The binder in this study, a nanobody, covered a surface of the small ribosomal subunit protein bS16 where strands, loops and helices brought arginines close to a patch of nonpolar side chains. No experimental measurements entered into it; structures and binding effects were all computational predictions.

The target: MAVKLRLKRIGGRQKPFYRIVAADSRSPRDGKFIEMIGTYNPVKGKDEINIDEEKALKWLNNGAEVTDTVRNIFSRKGIMEKYANSKTKASKKEVKKD

The starting nanobody, numbered sequentially: QVQLQESGGGLVQAGGSLRLSCAASGNSDSNGLMGWYRQAPGKEREFVAAIFYNGGTLYADSVKGRFTISRDNAKNTVYLQMNSLKPEDTAVYYCASDDDDYWGQGTQVTVSS

Backbone model:
Amino acid sequence: MAVKLRLKRIGGRQKPFYRIVAADSRSPRDGKFIEMIGTYNPVKGKDEINIDEEKALKWLNNGAEVTDTVRNIFSRKGIMEKYANSKTKASKKEVKKD
Amino acid sequence: QVQLQESGGGLVQAGGSLRLSCAASGNSDSNGLMGWYRQAPGKEREFVAAIFYNGGTLYADSVKGRFTISRDNAKNTVYLQMNSLKPEDTAVYYCASDDDDYWGQGTQVTVSS
């Protein structure tokens, strides 16, 4: 199962509020998702980002694809730096095909 | 369904400026999040900037401080003001809507040294 981290709008077009969600990349576009990771309120000059960092790192470590907007938001909160540092410290287990 | 029309690309000297425009028509629900991506020859498409309906913005680190994204909601148009251009900014620039569900045809930006 391929998982994508993406924004899901829950407000109206003129009052958008977003969930940051993990969703199956093959799921219908009806808005179902596996887990909520956080929220983003994109107000000019006063946007709010709330992220469950443990959940975010869990999905990143499990190889989830990340949309560019979610990646940018994670970078602003230092999550992508923490992910990169943890990856540098740990060797990936070699995958045996046989 | 939404149609996206980019304009404003061209050839410019390093240090110069360009202003890209993207007019959206059709599905108004898809313009809550609009943005710019770019693809240089032989490279993967990369994120440049995004703007939300209420004016929140996101920028790639490589363009922060030099590029400014803005929007005119009455015209369903998004702008990318590109200042202090570098040869590394040379690419086809694409307008995108709804977190890359819809794409324009692209406009070429070439920055010469």

We began with N54I and L58S. In the binder's CDR2, Asn54 lay against target Pro16, with a backbone hydrogen bond to Lys44, while Leu58 rested on the target's helical Thr69, Asn72 and Ile73. With both applied, predicted binding went down sharply. No reliable pose emerged; losing leucine's nonpolar bulk may have mattered, but the substitutions were not separated.

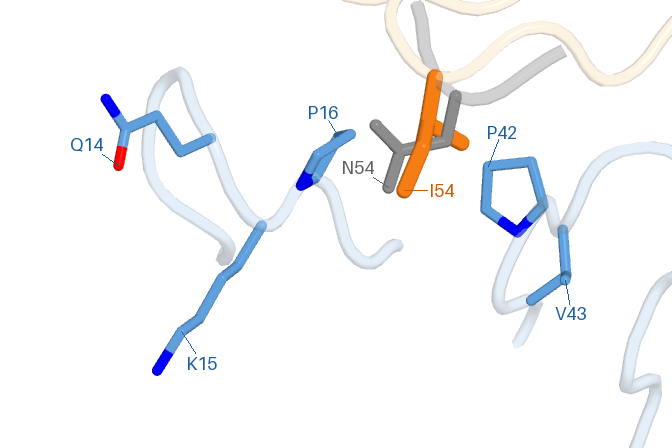
N54I near target Pro16 and Pro42, with the old side chain gray, the new one orange and target residues blue. These views use one predicted model apiece and draw its polar contacts as dashes; only those that persist from model to model count as bonds in the text.

Next came N54F, at that same Pro16 contact, and Y59L, where the binder's backbone bonded to target Asn72. Taking these on impaired predicted engagement. Both backbone bonds survived, and Phe54 touched target Gln14 and Pro16, so the contacts did not explain the decline.

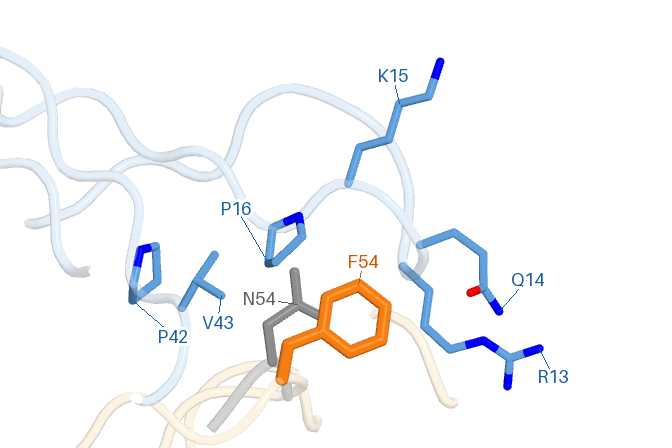
N54F beside target Gln14, Pro16 and Pro42.

G32D changed a CDR1 glycine that only grazed target Arg9 and Tyr18. Carrying it, the binder formed a stronger modelled interaction than the parent sequence, the best design to that point. Asp32 made salt bridges to target Arg9 and Arg13, and this charge pairing probably outweighed contacts lost by binder Asp29 and Tyr53. The candidate became the parent sequence.

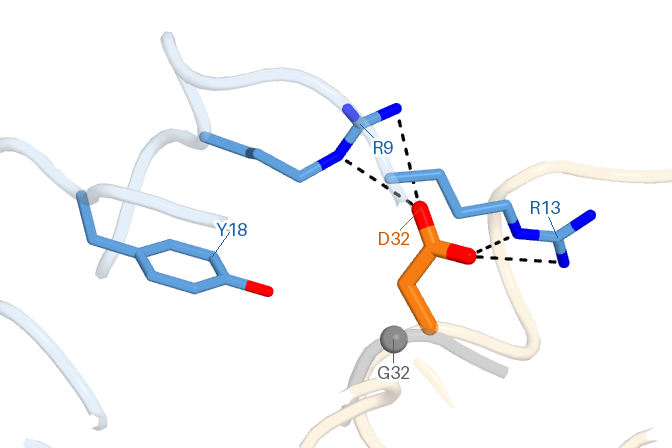
G32D among target Arg9, Arg13 and Tyr18.

S30E replaced a CDR1 serine that brushed target Arg29. Predicted binding stayed about flat, and we kept serine. The glutamate found no lasting partner, suggesting that an acid needed the right placement to benefit from nearby arginines.

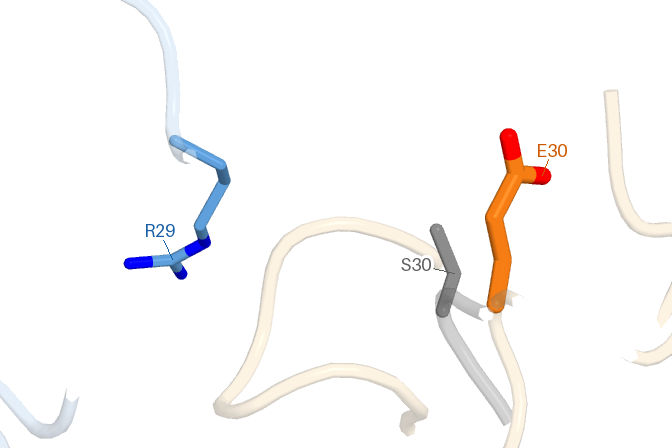
S30E near target Arg29.

G56A added a methyl group to a CDR2 glycine lying lightly against target Pro42 and Lys44. Computed engagement was impaired. Alanine pressed on Pro42, while binder Leu58 lost target Ile73, as though the extra bulk had shifted the loop.

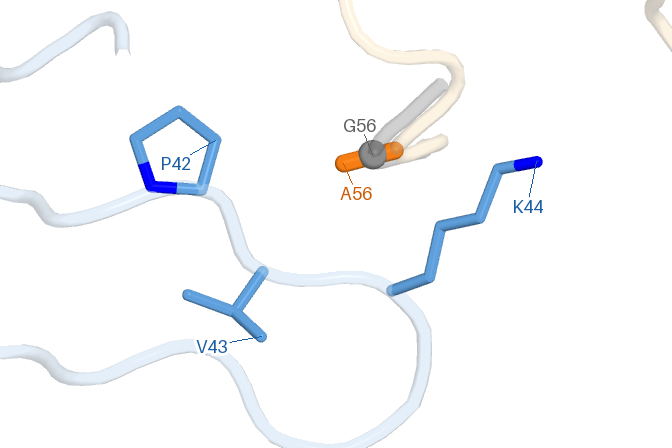
G56A beside target Pro42, Val43 and Lys44.

S28I and N31T altered CDR1 residues that scarcely reached target Arg13. This candidate's predicted interaction was stronger, and it became the parent sequence. Both the Ile28 backbone and Thr31 hydrogen-bonded to Arg13, and binder Tyr53 regained target Gln14. A better hold on that target loop probably helped, though neither substitution could be credited alone.

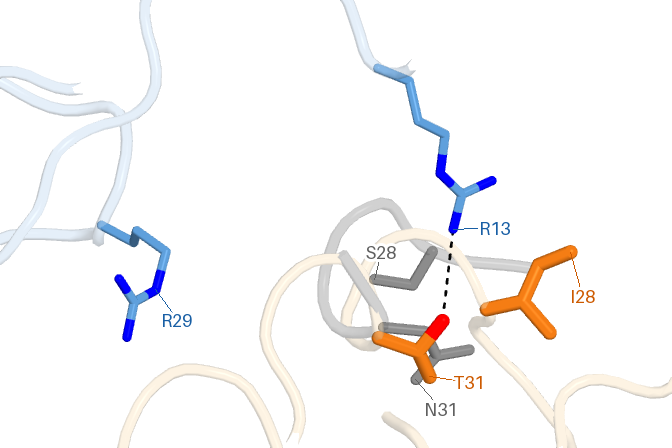
S28I and N31T with target Arg13 and Arg29.

On this new background, G56A again replaced the glycine skimming target Pro42 and Lys44. Predicted binding went down. Alanine met Pro42 and Val43, but binder Leu58 again left target Ile73, and binder Asp98 and Asp101 lost bonds to target Arg29. The position seemed short of room.

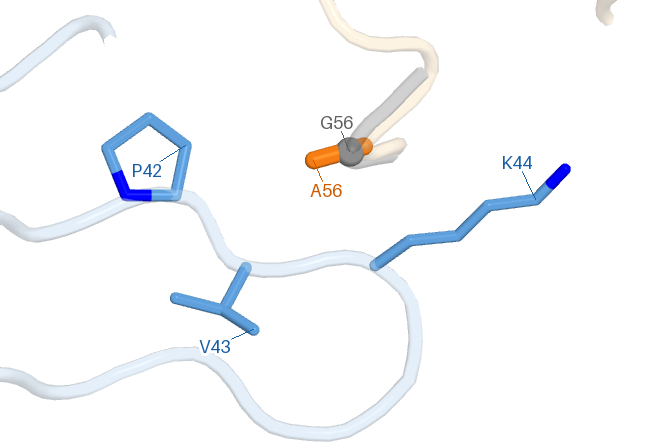
G56A against target Pro42, Val43 and Lys44.

D100N neutralized a CDR3 aspartate sitting near the like charge of target Asp68. The binder's expected engagement was impaired. Asn100 did hydrogen-bond to Asp68, but binder Asp98 lost its backbone bond to target Arg29. Relieving a local repulsion perhaps cost more elsewhere on this arginine-rich surface.

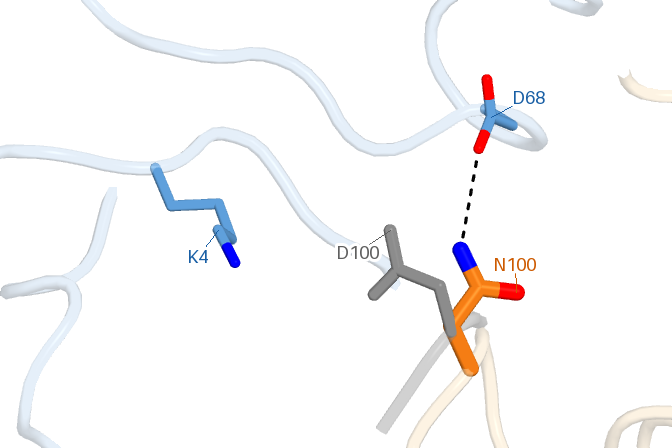
D100N with target Lys4 and Asp68.

F52Y added a hydroxyl to the CDR2 ring nestled among target Leu7, Tyr18, Tyr40 and Pro42. The modelled interaction was far weaker than that of the parent sequence. No dependable pose was found, plausibly because this snug, largely nonpolar pocket could not accommodate the hydroxyl.

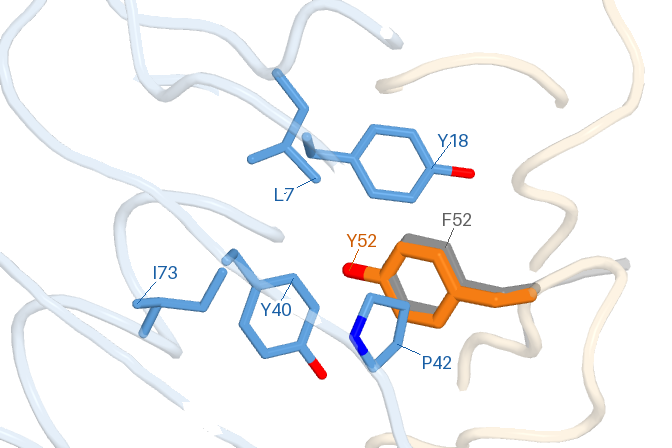
F52Y among target Leu7, Tyr18, Tyr40 and Pro42.

D29Q removed a charge from a CDR1 residue then in faint contact with target Arg13. Predicted binding stayed about level, and aspartate remained. Glutamine touched Arg13 just as faintly, so the position apparently contributed little in this background.

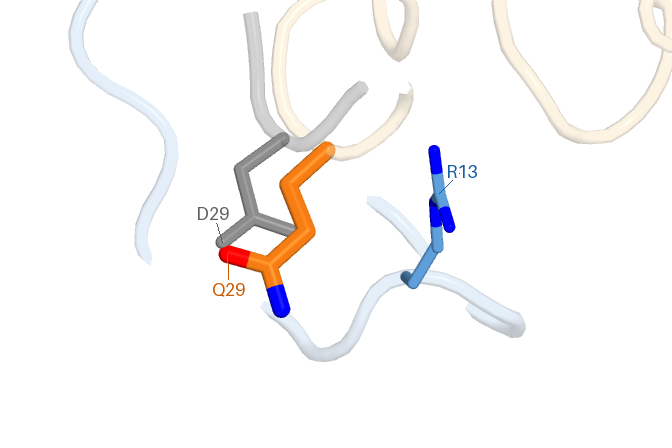
D29Q near target Arg13.

F52K and G56A together changed the ring in the target's Leu7 pocket and the glycine beside target Pro42. Computed engagement was severely impaired, and the pose became uncertain. Burying a lysine there would likely be costly, although the alanine had already been unfavorable alone.

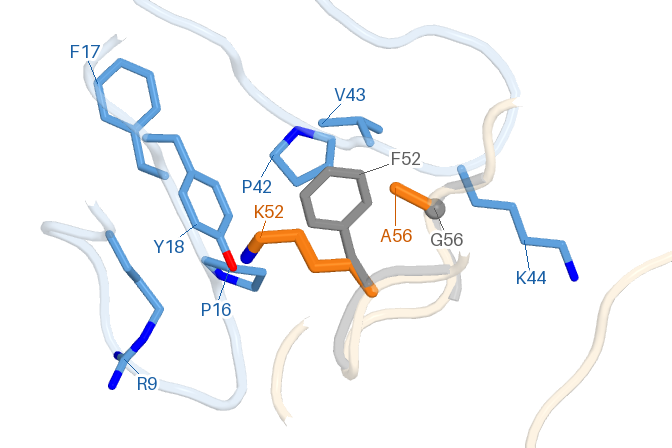
F52K and G56A near target Tyr18 and Pro42, with the variant laid onto the earlier design's pose.

L58Y enlarged the leucine resting on target Thr69 and Ile73, while D99N neutralized a CDR3 aspartate hydrogen-bonded to target Thr67 and Thr69. The predicted interaction was much weaker, with no trustworthy pose. Crowding at the helix, poorer hydrogen bonding, or both could have been responsible.

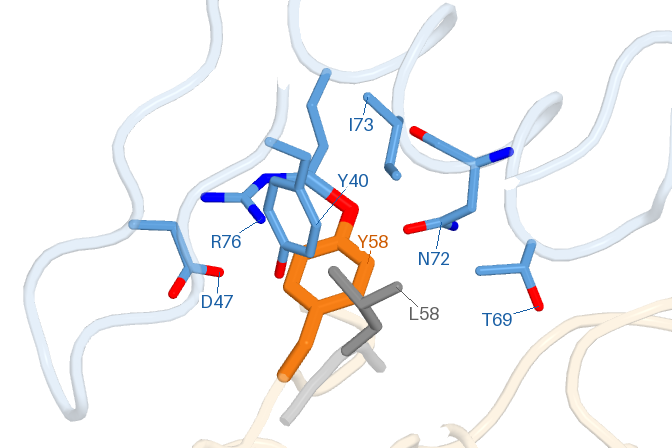
L58Y near target Thr69, Asn72 and Ile73.

G56N put a polar side chain on the glycine bordering target Pro42 and Lys44. Predicted binding fell steeply. The model settled on no convincing pose, consistent with a tight spot where asparagine fitted even less well than alanine.

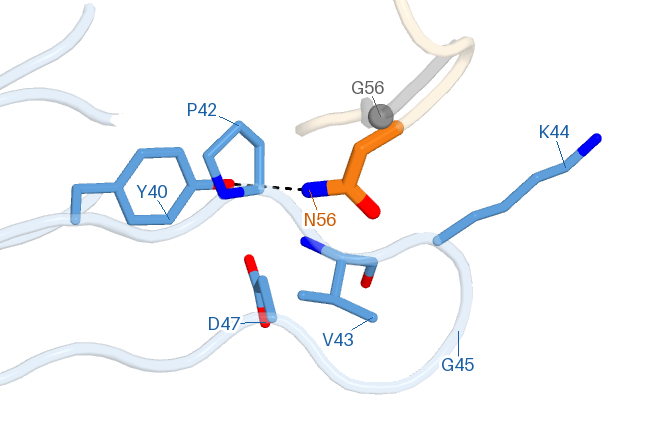
G56N beside target Pro42, Val43 and Lys44.

D98G removed a CDR3 side chain that lay against target Arg29 and formed a salt bridge with it. Modelled engagement was enhanced, and this became the parent sequence. Glycine hardly touched Arg29, and CDR1 rearranged its contacts: Asp29 gained a salt bridge and backbone bond to target Arg9, while Ile28 leaned on target Arg13, which lost its polar bonds to binder Ile28, Thr31 and Asp32. The binder may have settled more comfortably, but this exchange did not clearly explain the gain.

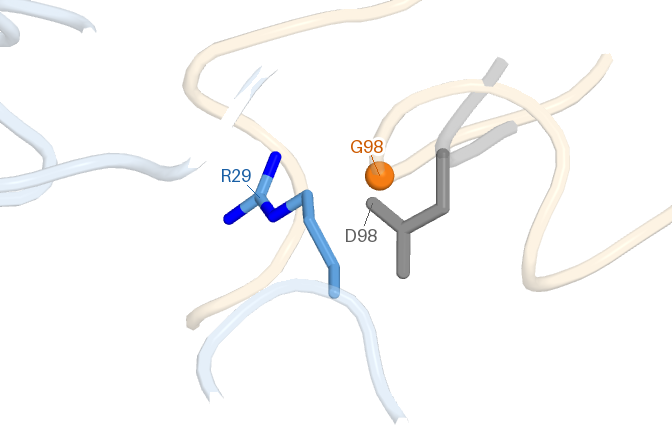
D98G near target Arg29.

L58A shortened the leucine spanning target Thr69, Asn72 and Ile73. The expected interaction was weaker. Alanine reached only Asn72, and binder Tyr59 lost its backbone bond there. Binder Leu33 and Phe52 picked up Thr69, apparently without making up for leucine's coverage of the helix.

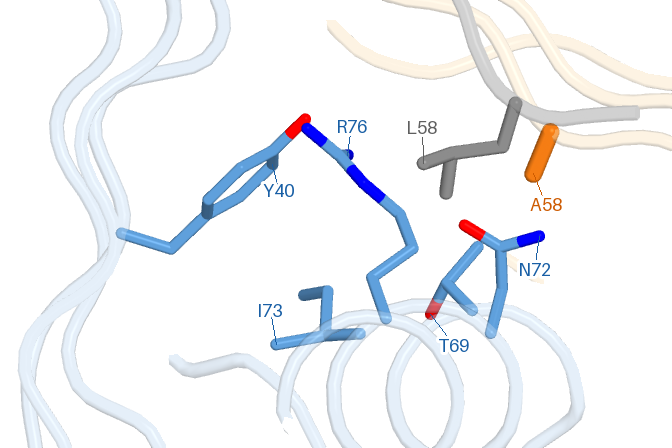
L58A facing target Thr69, Asn72 and Ile73.

L33V trimmed a CDR1 leucine loosely touching target Leu7, Tyr18, Arg29 and Thr69, and N54S shortened an asparagine by then only skirting the target loops around Pro16 and Pro42. Predicted binding went up, and both passed into the parent sequence. Val33 stayed peripheral, whereas Ser54 sat on Pro16 and hydrogen-bonded to the backbones of Pro42 and Lys44. A small polar residue probably suited that gap, though valine's share remained unknown.

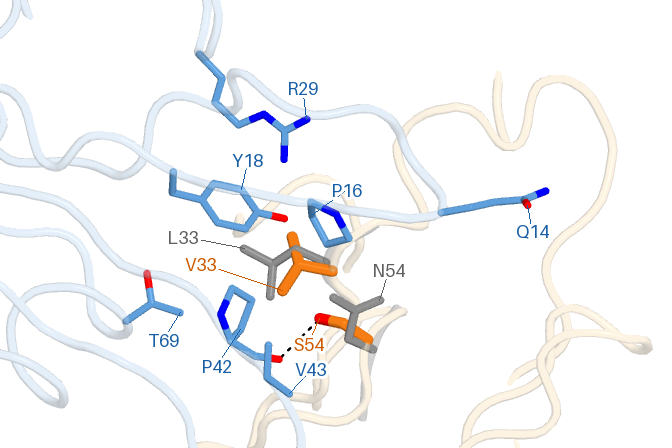
N54S and L33V with target Pro16, Tyr18, Arg29 and Pro42.

D32T replaced the aspartate that now lay against target Arg9 and Arg13, formed salt bridges with Arg9 and Arg29, and hydrogen-bonded to Tyr18. Computed engagement was badly impaired. Threonine bonded to Arg9 and touched Pro16, but the salt bridges vanished, and binder Tyr53 and Ser54 also lost contacts. The negative charge had probably anchored this region.

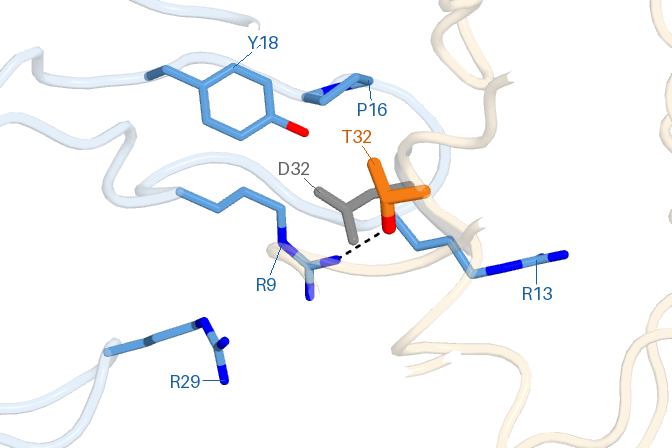
D32T among target Arg9, Arg13, Tyr18 and Arg29.

A50G in CDR2 and D101G in CDR3 removed side chains that just reached target Thr69 and Arg29, respectively. The predicted interaction was far weaker than that of the parent sequence. Neither glycine held a contact, and binder Asp29 lost target Arg9, although new hydrogen bonds formed to target Arg13 and Asp68. Added flexibility may have hurt, but the contacts did not account for so large a drop.

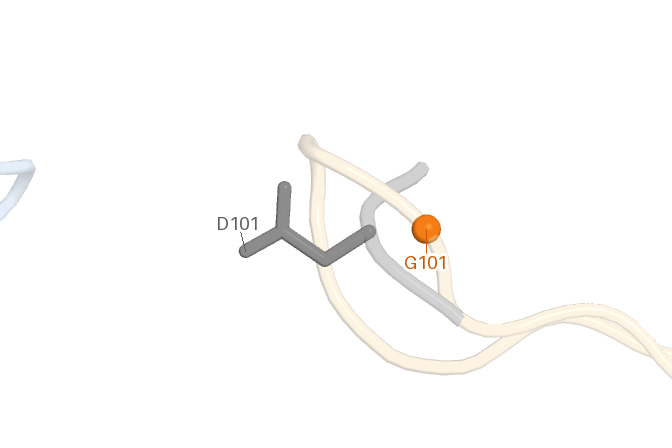
D101G, with the old binder laid onto the new pose and no target residue close enough to draw.

The best design overall carried S28I, N31T, G32D, L33V, N54S and D98G, and was predicted to bind far better than the start, with a confidently modelled interface.

Its sequence: QVQLQESGGGLVQAGGSLRLSCAASGNIDSTDVMGWYRQAPGKEREFVAAIFYSGGTLYADSVKGRFTISRDNAKNTVYLQMNSLKPEDTAVYYCASGDDDYWGQGTQVTVSS

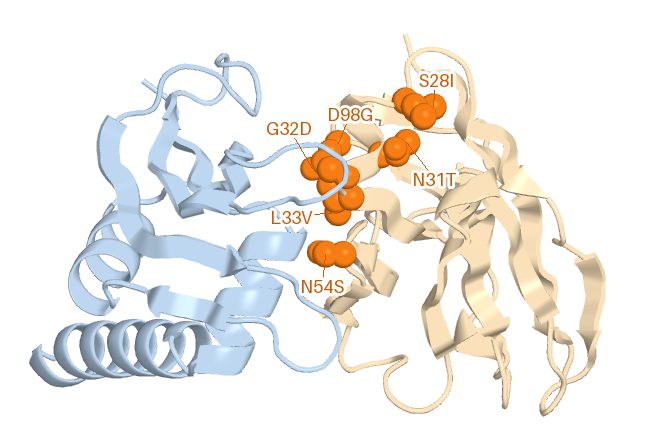
The final complex, with the target pale blue, the binder pale orange and side chains differing from the start as orange spheres.

What, then, did this target want? The predictions favored aspartate at binder position 32, among target Arg9, Arg13 and Arg29, supported by Asp29 and Ile28. In CDR2 they favored phenylalanine at 52 for the nonpolar pocket, glycine at 56 beside target Pro42, and leucine at 58 across the helix. Serine at 54, favored together with valine at 33, suited the target's loop backbone. Binder Tyr53 on target Pro16, Asp99 on Thr69, and framework Tyr37 and Phe47 on Asp68 also carried the interface, though none was tested alone.

The predictions argued against polar groups at 52, a side chain at 56, shrinking 58, and neutralizing 32 or 100. Acids were not favored everywhere, however: glutamate at 30 added nothing, and glycine did better at 98 than an aspartate holding a salt bridge.